An arginine set among leucine, methionine and isoleucine side chains on a helix marks the site on this target, a thioredoxin family protein from Brevibacillus.

Target: MEELSRTSIANILDPASSGKAAVFIYTPLCGTCKLAARMLEIVEQMLPGLPLYQVNINAMPELAEKWQVTSVPGLYLVERGVIAEKHFALHSVDFLYQQLKSFF

Starting antibody Fv: VH: EVKLVESGGGLVQPGGSLKLSCATSGFSLSSYSFYWVRQNSEKRLEWVAFILSVEDITFYADIVKGRFTISRDNAKNTLYLQMSRLKSEDTAMYYCTRQDVVTLDDDDYVPPLGDWGQGTLVTVSA VL: DIQMTQTTSSLSASLGDRVTISCRASQDVGNLVNWYQQKPDGTVKLLIFYTDYLHSGVPSRFSGSGSGTDYSLTISNLEQEDIATYFCQQVDYISTTFGGGTKLEIL

A model of the two together, with the target as the first chain:
Amino acid sequence: MEELSRTSIANILDPASSGKAAVFIYTPLCGTCKLAARMLEIVEQMLPGLPLYQVNINAMPELAEKWQVTSVPGLYLVERGVIAEKHFALHSVDFLYQQLKSFF
Amino acid sequence: EVKLVESGGGLVQPGGSLKLSCATSGFSLSSYSFYWVRQNSEKRLEWVAFILSVEDITFYADIVKGRFTISRDNAKNTLYLQMSRLKSEDTAMYYCTRQDVVTLDDDDYVPPLGDWGQGTLVTVSA
Amino acid sequence: DIQMTQTTSSLSASLGDRVTISCRASQDVGNLVNWYQQKPDGTVKLLIFYTDYLHSGVPSRFSGSGSGTDYSLTISNLEQEDIATYFCQQVDYISTTFGGGTKLEIL
Repeated sequence: MEELSRTSIANILDPASSGKAAVFIYTPLCGTCKLAARMLEIVEQMLPGLPLYQVNINAMPELAEKWQVTSVPGLYLVERGVIAEKHFALHSVDFLYQQLKSFF
Repeated sequence: EVKLVESGGGLVQPGGSLKLSCATSGFSLSSYSFYWVRQNSEKRLEWVAFILSVEDITFYADIVKGRFTISRDNAKNTLYLQMSRLKSEDTAMYYCTRQDVVTLDDDDYVPPLGDWGQGTLVTVSA
Repeated sequence: DIQMTQTTSSLSASLGDRVTISCRASQDVGNLVNWYQQKPDGTVKLLIFYTDYLHSGVPSRFSGSGSGTDYSLTISNLEQEDIATYFCQQVDYISTTFGGGTKLEIL
């Protein structure tokens, strides 16, 4: 998964964007975040070319405030700069595959 | 009651083939992901094959890639391991095991191996 | 690959003893460590998952602890049925690595 820069997140948040994106929110030293990241890496192999990104929320507190992030891990599905879905129950590769395949 | 029962092990010569079966009951086979895990003569456990519940997508350990194939037949509630071009290093007890999804106190999830079969012995010897 | 090392391959103890089995990871595994019991007949059961969560039906005399690279399984008040080999496991969802096992014998 690609780590989001502030420039890249600005493009994803732009309402003029027609694209969809998935953003994985994590913190370092979070065991369940490491597991969820591995699950999403497997989904990337199954669905190549997904605009799937990750962000260390400690490094981007402005996003934490804007999206009201209160827990990690989290998966945010974004369309045209707006959050369409939030997922905190990241329980399996099977679940994540179905959600991402359905959204994209 | 969740049950997993392996069969099909035996003595085979190097270069030979075997097909292992894992009969399942007490749950919907299509709802779970599964491993084949083997234990060699030194008692070391290692995963060899994995099948996802979704679309039967499969993964293999490097040492068996291209030689082993994991599959399932949901109508028969059975998992399979097709082993080909067997080597002496493949001598092991072969277990099938179900990947669970377990909720932690904070609503996070982890996938332990909660249910194991009894194992079936494969011996590869000249 | 992450290596899981159980330095002690065999332990002897008496009934009623408290024993601790150690497992070391080659890198920080974020508490994604499980423990399994293998009975002499080859039967494998999950004991502990995510460092210190007790699996359903497992006696409370079993406990787990650890963080980072160092993890342990403790058996309090050892019973005859606890004769087994104990394995730690790190989890990377699909790819997974087991320790070499610690065989527990009762004197």

All structures and outcomes here are computed, and none comes from an assay. H: and L: mark the heavy and light chains, each numbered sequentially; target residues have no prefix. Each variant is built on the baseline, the best design so far.

The first variant is H:S53E/H:V101L/H:Y109D/L:Y93F. Initially, H:S53 hydrogen-bonds to D94, H:V101 touches H91, H:Y109 covers A89 through H91, and L:Y93 meets L35, M39 and V93. The variant is predicted to bind more weakly. The Fv docks differently, with L:F93 near V69 through V72 and the new heavy-chain residues largely disengaged. Repulsion between H:E53 and D94 may contribute.

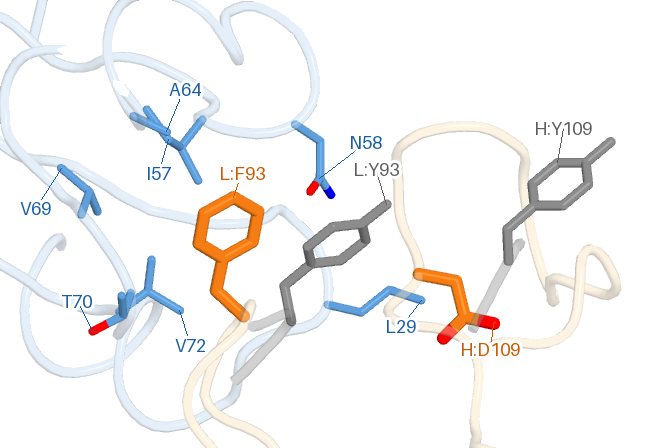
L:Y93F/H:Y109D in the new pose near L29, N58 and V69, with old side chains gray, new ones orange and target residues blue. The close-ups each come from a single predicted structure, whose polar contacts are dashed; the text goes by what most predictions agree on, which may be fewer bonds.

In H:I57F/L:Y93P, the outgoing isoleucine touches M46, and the tyrosine hydrogen-bonds to the V93 backbone. Binding is predicted to be far tighter, and this becomes the baseline. H:F57 spans M46 and Y97, L:P93 nestles against L35, R38, M39 and I42, and H:V54 gains Q98. Broader nonpolar packing plausibly outweighs the lost hydrogen bond, though neither substitution is tested alone.

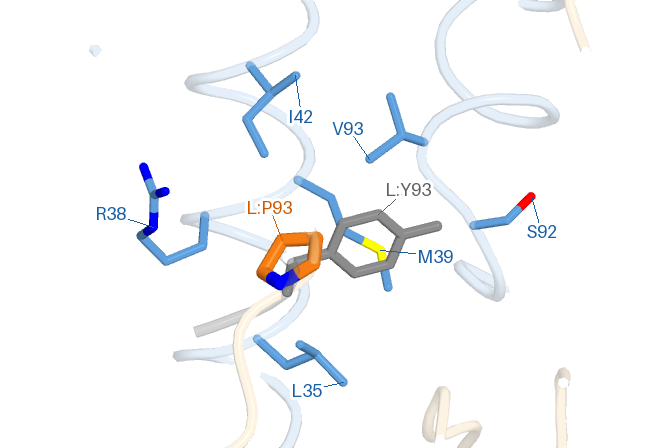
L:Y93P beside L35, R38, M39, I42 and V93.

H:L52R/H:S53A/L:G30T/L:P93N replaces the leucine on M46 and V93, a serine bonded to D94, a glycine grazing G31 and K34, and the new proline. This binder is a far weaker predicted hit than the baseline. No reliable pose emerges, but charged or polar groups probably suit the two nonpolar patches poorly.

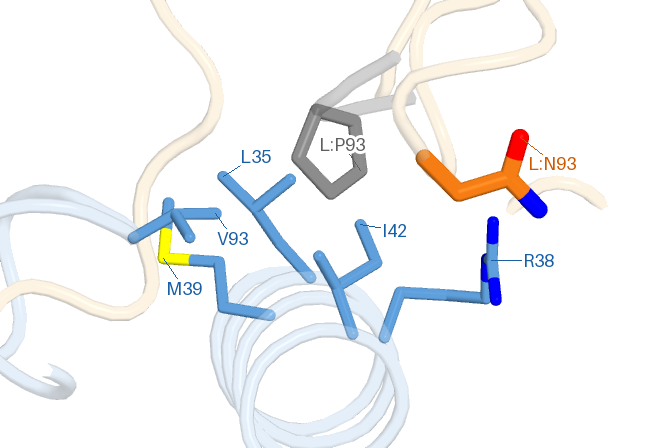
L:P93N overlaid on the baseline pose near L35, M39 and I42.

H:L52K/H:F57K puts lysines in place of two residues covering M46. The computed verdict is strongly destabilizing for binding. The Fv cannot be placed with confidence, perhaps because burying charge against methionine is costly.

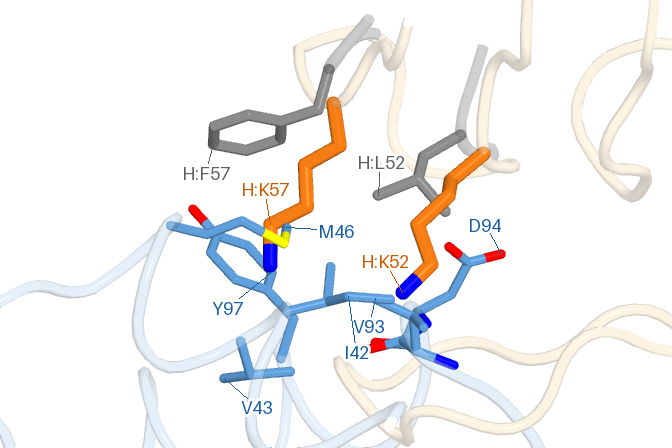
H:L52K/H:F57K overlaid on the baseline pose near M46, V93 and Y97.

H:V101H/L:G30L changes the valine on H91 and the glycine near G31 and K34. Grafting it onto the baseline loosens the predicted grip. In a shifted pose, L:L30 reaches G31, H:H101 has no stable partner, and the hydrogen bonds from H:S33 to D94 and H:D108 to T32 disappear. Those losses may outweigh the added packing.

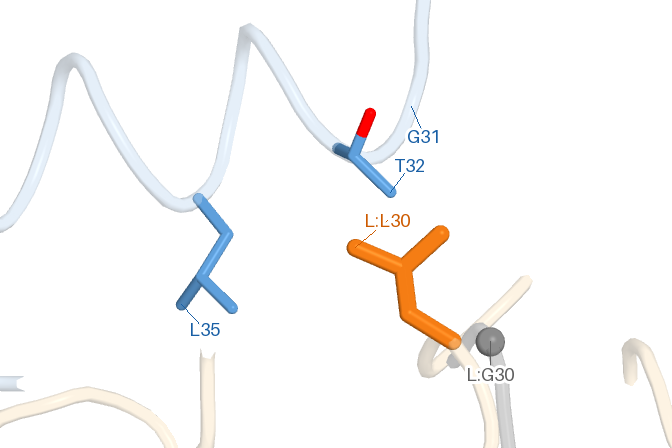
L:G30L in the new pose near G31, T32 and L35.

H:D108G/L:L32T trims the aspartate bonded to T32 and the leucine on G31 and L35. Against the baseline, modelled binding is far weaker. Both replacements only skim the target, and the pose moves, costing contacts with M46, A89 and H91. The larger originals may brace the Fv.

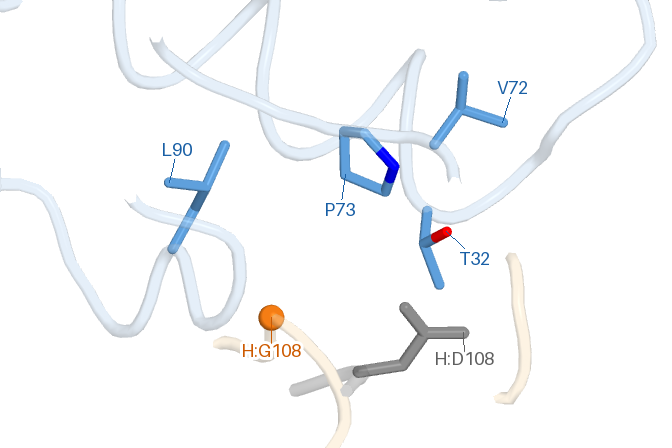
H:D108G near T32, P73 and L90.

H:T58A/L:I94V alters a threonine with no regular target partner and the isoleucine on I42. Predicted binding is about indistinguishable from the baseline, which stays. L:V94 still meets I42, and new heavy-chain backbone hydrogen bonds to D94 may offset L:P93 losing L35 and I42.

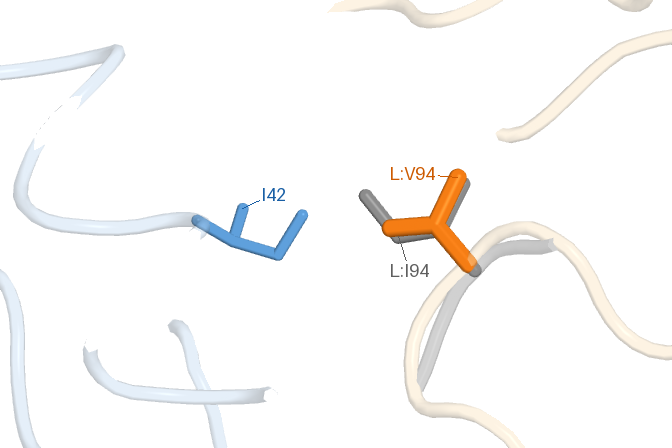
L:I94V beside I42.

H:Y109S/L:G30L replaces the tyrosine on A89 and H91 and, again, the glycine near G31 and K34. This binder is a stronger predicted hit and becomes the baseline. H:S109 keeps H91, L:L30 covers L29, C30, G31 and K34, and L:L32 gains K34. Leucine seems to fill unused space, though its earlier showing with H:V101H suggests that any benefit depends on context.

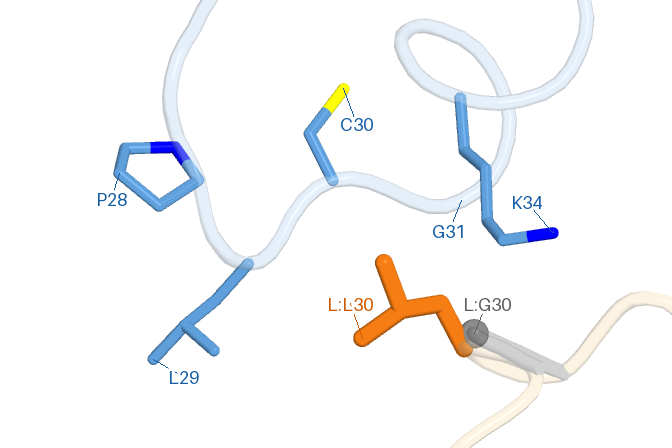
L:G30L beside L29, C30, G31 and K34.

H:D108I/H:P111M/L:D92E/L:P93W changes the T32 hydrogen-bond partner, the aspartate salt-bridged to R38, and two prolines on L35. The prediction is a large destabilization of binding. With no trustworthy pose, crowding by the bulkier side chains is only a guess.

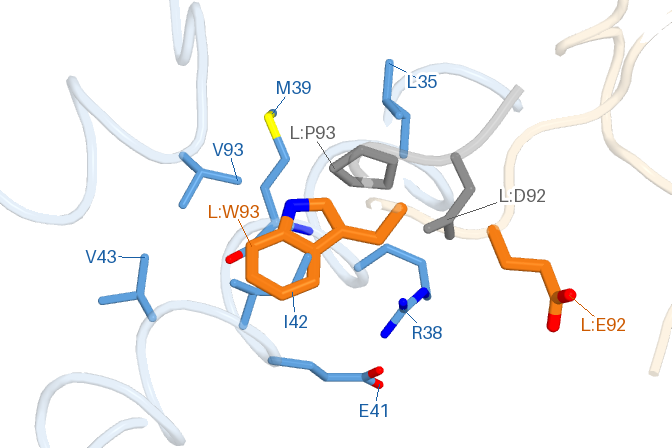
L:P93W/L:D92E overlaid on the baseline pose near L35, R38 and I42.

L:L30S/L:Q90F exchanges the leucine on L29, C30, G31 and K34, plus a glutamine without lasting target contact. These substitutions loosen the modelled grip. L:S30 hydrogen-bonds to K34 and L:D28 forms a salt bridge with it, but these polar gains apparently cannot replace the lost packing. L:F90 could also act indirectly.

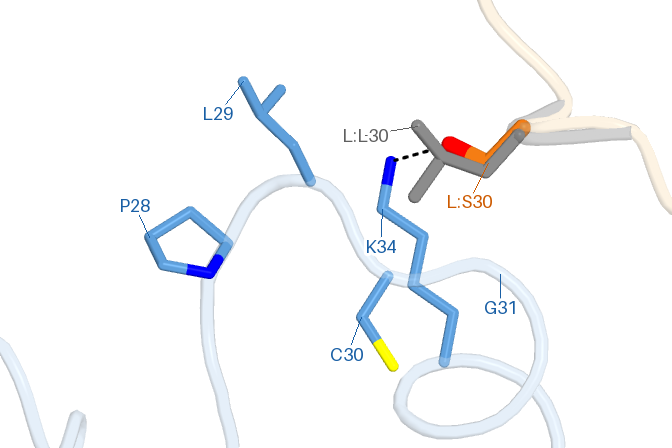
L:L30S near L29, C30, G31 and K34.

H:E55D/H:D108Q changes the glutamate engaging Y97 and K101 and the aspartate on T32. The variant is expected to bind far more weakly than the baseline. H:D55 keeps both partners, but H:Q108 leaves T32, and the shifted pose separates H:S33 from D94. The contacts point toward H:D108Q without isolating it.

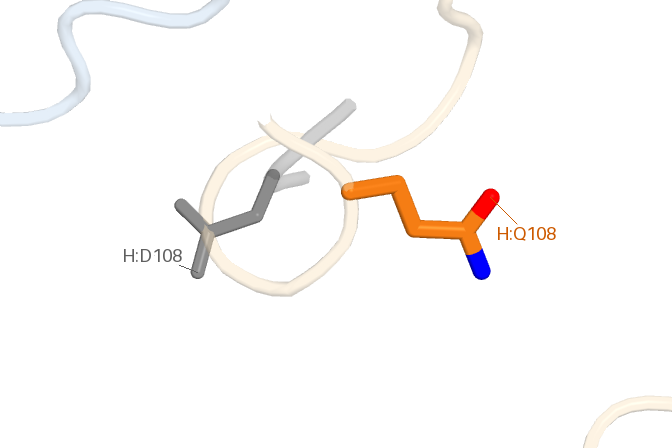
H:D108Q in the new pose, with no target residue close enough to draw.

H:S33R/H:F59L replaces a serine bonded to D94 and the phenylalanine on I42. It is flagged as far looser in predicted binding. The pose is uncertain; arginine may be too long for the serine's space, despite complementing the charge of D94.

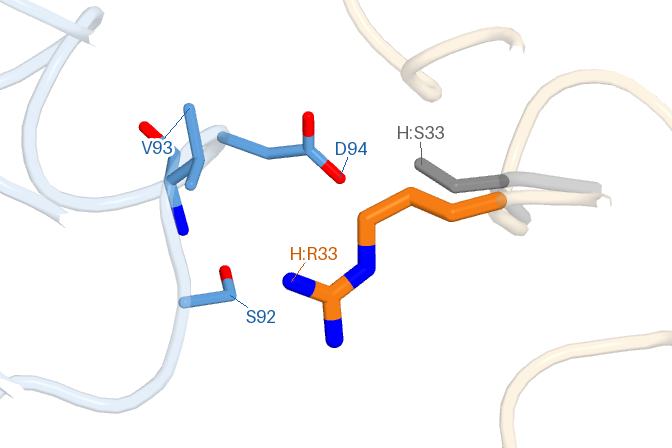
H:S33R overlaid on the baseline pose near S92, V93 and D94.

H:S33A/H:F57H/L:L30F/L:L32R alters that serine, the ring on M46 and Y97, and both leucines on G31 and K34. The computed result is a far weaker hit. H:H57 keeps its partners, but H:A33 cannot hydrogen-bond through its side chain, L:F30 retains only G31, and L:R32 only L35. Several losses probably add up.

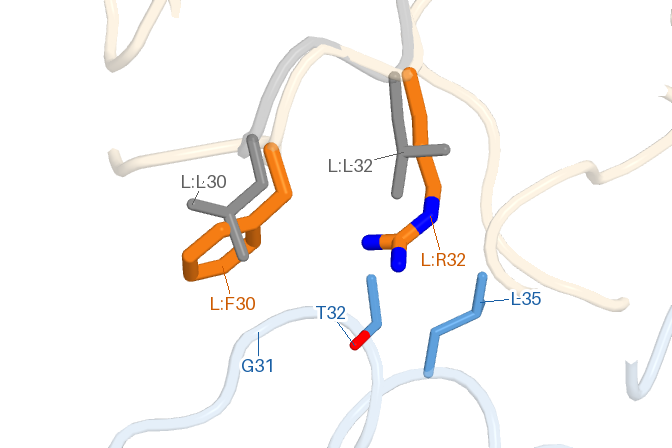
L:L30F/L:L32R in the new pose near G31, T32 and L35.

H:V54K/L:S95Q changes the valine on D94, Y97 and Q98 and a serine brushing R38. The predicted effect is roughly neutral, so the baseline stands. H:K54 touches only Y97, L:Q95 still brushes R38, and H:E55 loses its hydrogen bond to Y97. This edge of the interface seems forgiving.

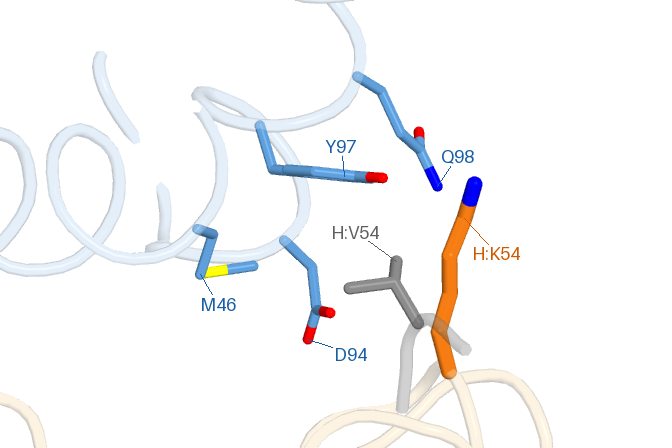
H:V54K near D94, Y97 and Q98.

H:F57Y/H:S109Y/L:L30I/L:I94V replaces the ring on M46 and Y97, the serine on H91, the leucine around C30, and the isoleucine on I42. Together they greatly loosen the predicted grip. H:Y57 loses Y97, H:Y109 merely grazes L35 and H91, and L:I30 keeps only G31, while L:V94 holds I42. Exact shape may matter at H:57 and L:30.

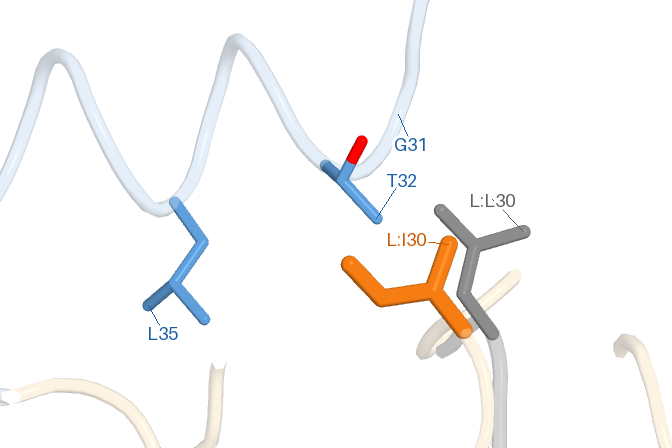
L:L30I in the new pose near G31, T32 and L35.

H:V101H/H:S109Y/H:P112V/L:T96P changes two residues on H91 and two without persistent target contact. The variant is predicted to bind more tightly and becomes the baseline. H:H101 spans H91 and S92, H:Y109 meets H91, and L:P93 adds V93, although the T32 hydrogen bond is lost. Both H:V101H and H:S109Y appear in weaker variants too, so the proline changes may reshape the loops to accommodate them.

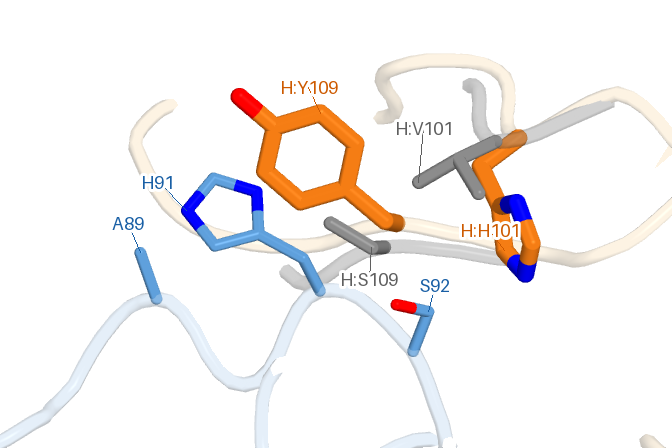
H:S109Y/H:V101H beside A89, H91 and S92.

H:S33D/H:E55Q/L:D28E/L:P93T alters partners of D94 and K101, an aspartate grazing K34, and the proline amid L35, M39 and V93. Relative to the baseline, computed binding is far weaker. Both serine hydrogen bonds to D94 vanish, as does the K101 salt bridge, and L:T93 holds only I42. Acid repulsion and lost packing are likely contributors.

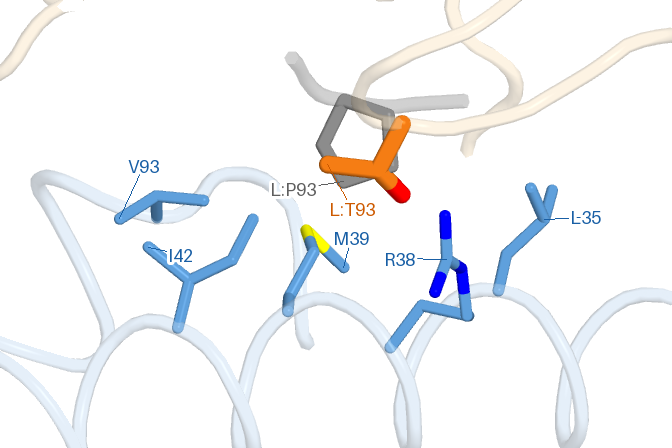
L:P93T near L35, R38, M39, I42 and V93.

The best design carries H:I57F/H:V101H/H:P112V/L:G30L/L:Y93P/L:T96P and is predicted to bind far better than the start.

Final sequence: VH: EVKLVESGGGLVQPGGSLKLSCATSGFSLSSYSFYWVRQNSEKRLEWVAFILSVEDFTFYADIVKGRFTISRDNAKNTLYLQMSRLKSEDTAMYYCTRQDHVTLDDDDYVPVLGDWGQGTLVTVSA VL: DIQMTQTTSSLSASLGDRVTISCRASQDVLNLVNWYQQKPDGTVKLLIFYTDYLHSGVPSRFSGSGSGTDYSLTISNLEQEDIATYFCQQVDPISPTFGGGTKLEIL

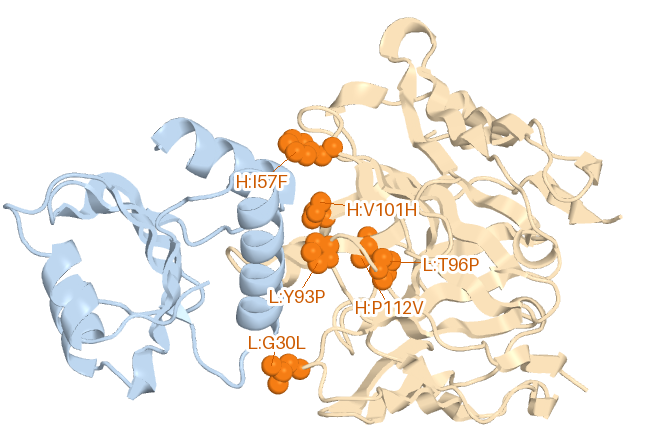
The final complex, with the target pale blue, the binder pale orange and side chains that differ from the start as orange spheres.

The predictions favor closely fitted nonpolar side chains: proline at L:93 against L35, M39, I42 and V93, leucine at H:52 and phenylalanine at H:57 over M46, and leucines at L:30 and L:32 around G31 and K34. Around these, they favor small hydrogen-bond donors at H:33 and H:53 for D94, acids at L:92 and H:55 for R38 and K101, and aspartate at H:108 beside T32. Histidine at H:101 suits H91 in the design that also carries H:P112V/L:T96P, while H:54 and L:94 tolerate some change.

Every variant combines substitutions, so these preferences are inferences. They argue against placing charge over M46, acids or a bulky replacement for H:S33 beside D94, and polar or oversized residues at L:93, and against assuming that any hydrophobic residue can stand in for leucine at L:30.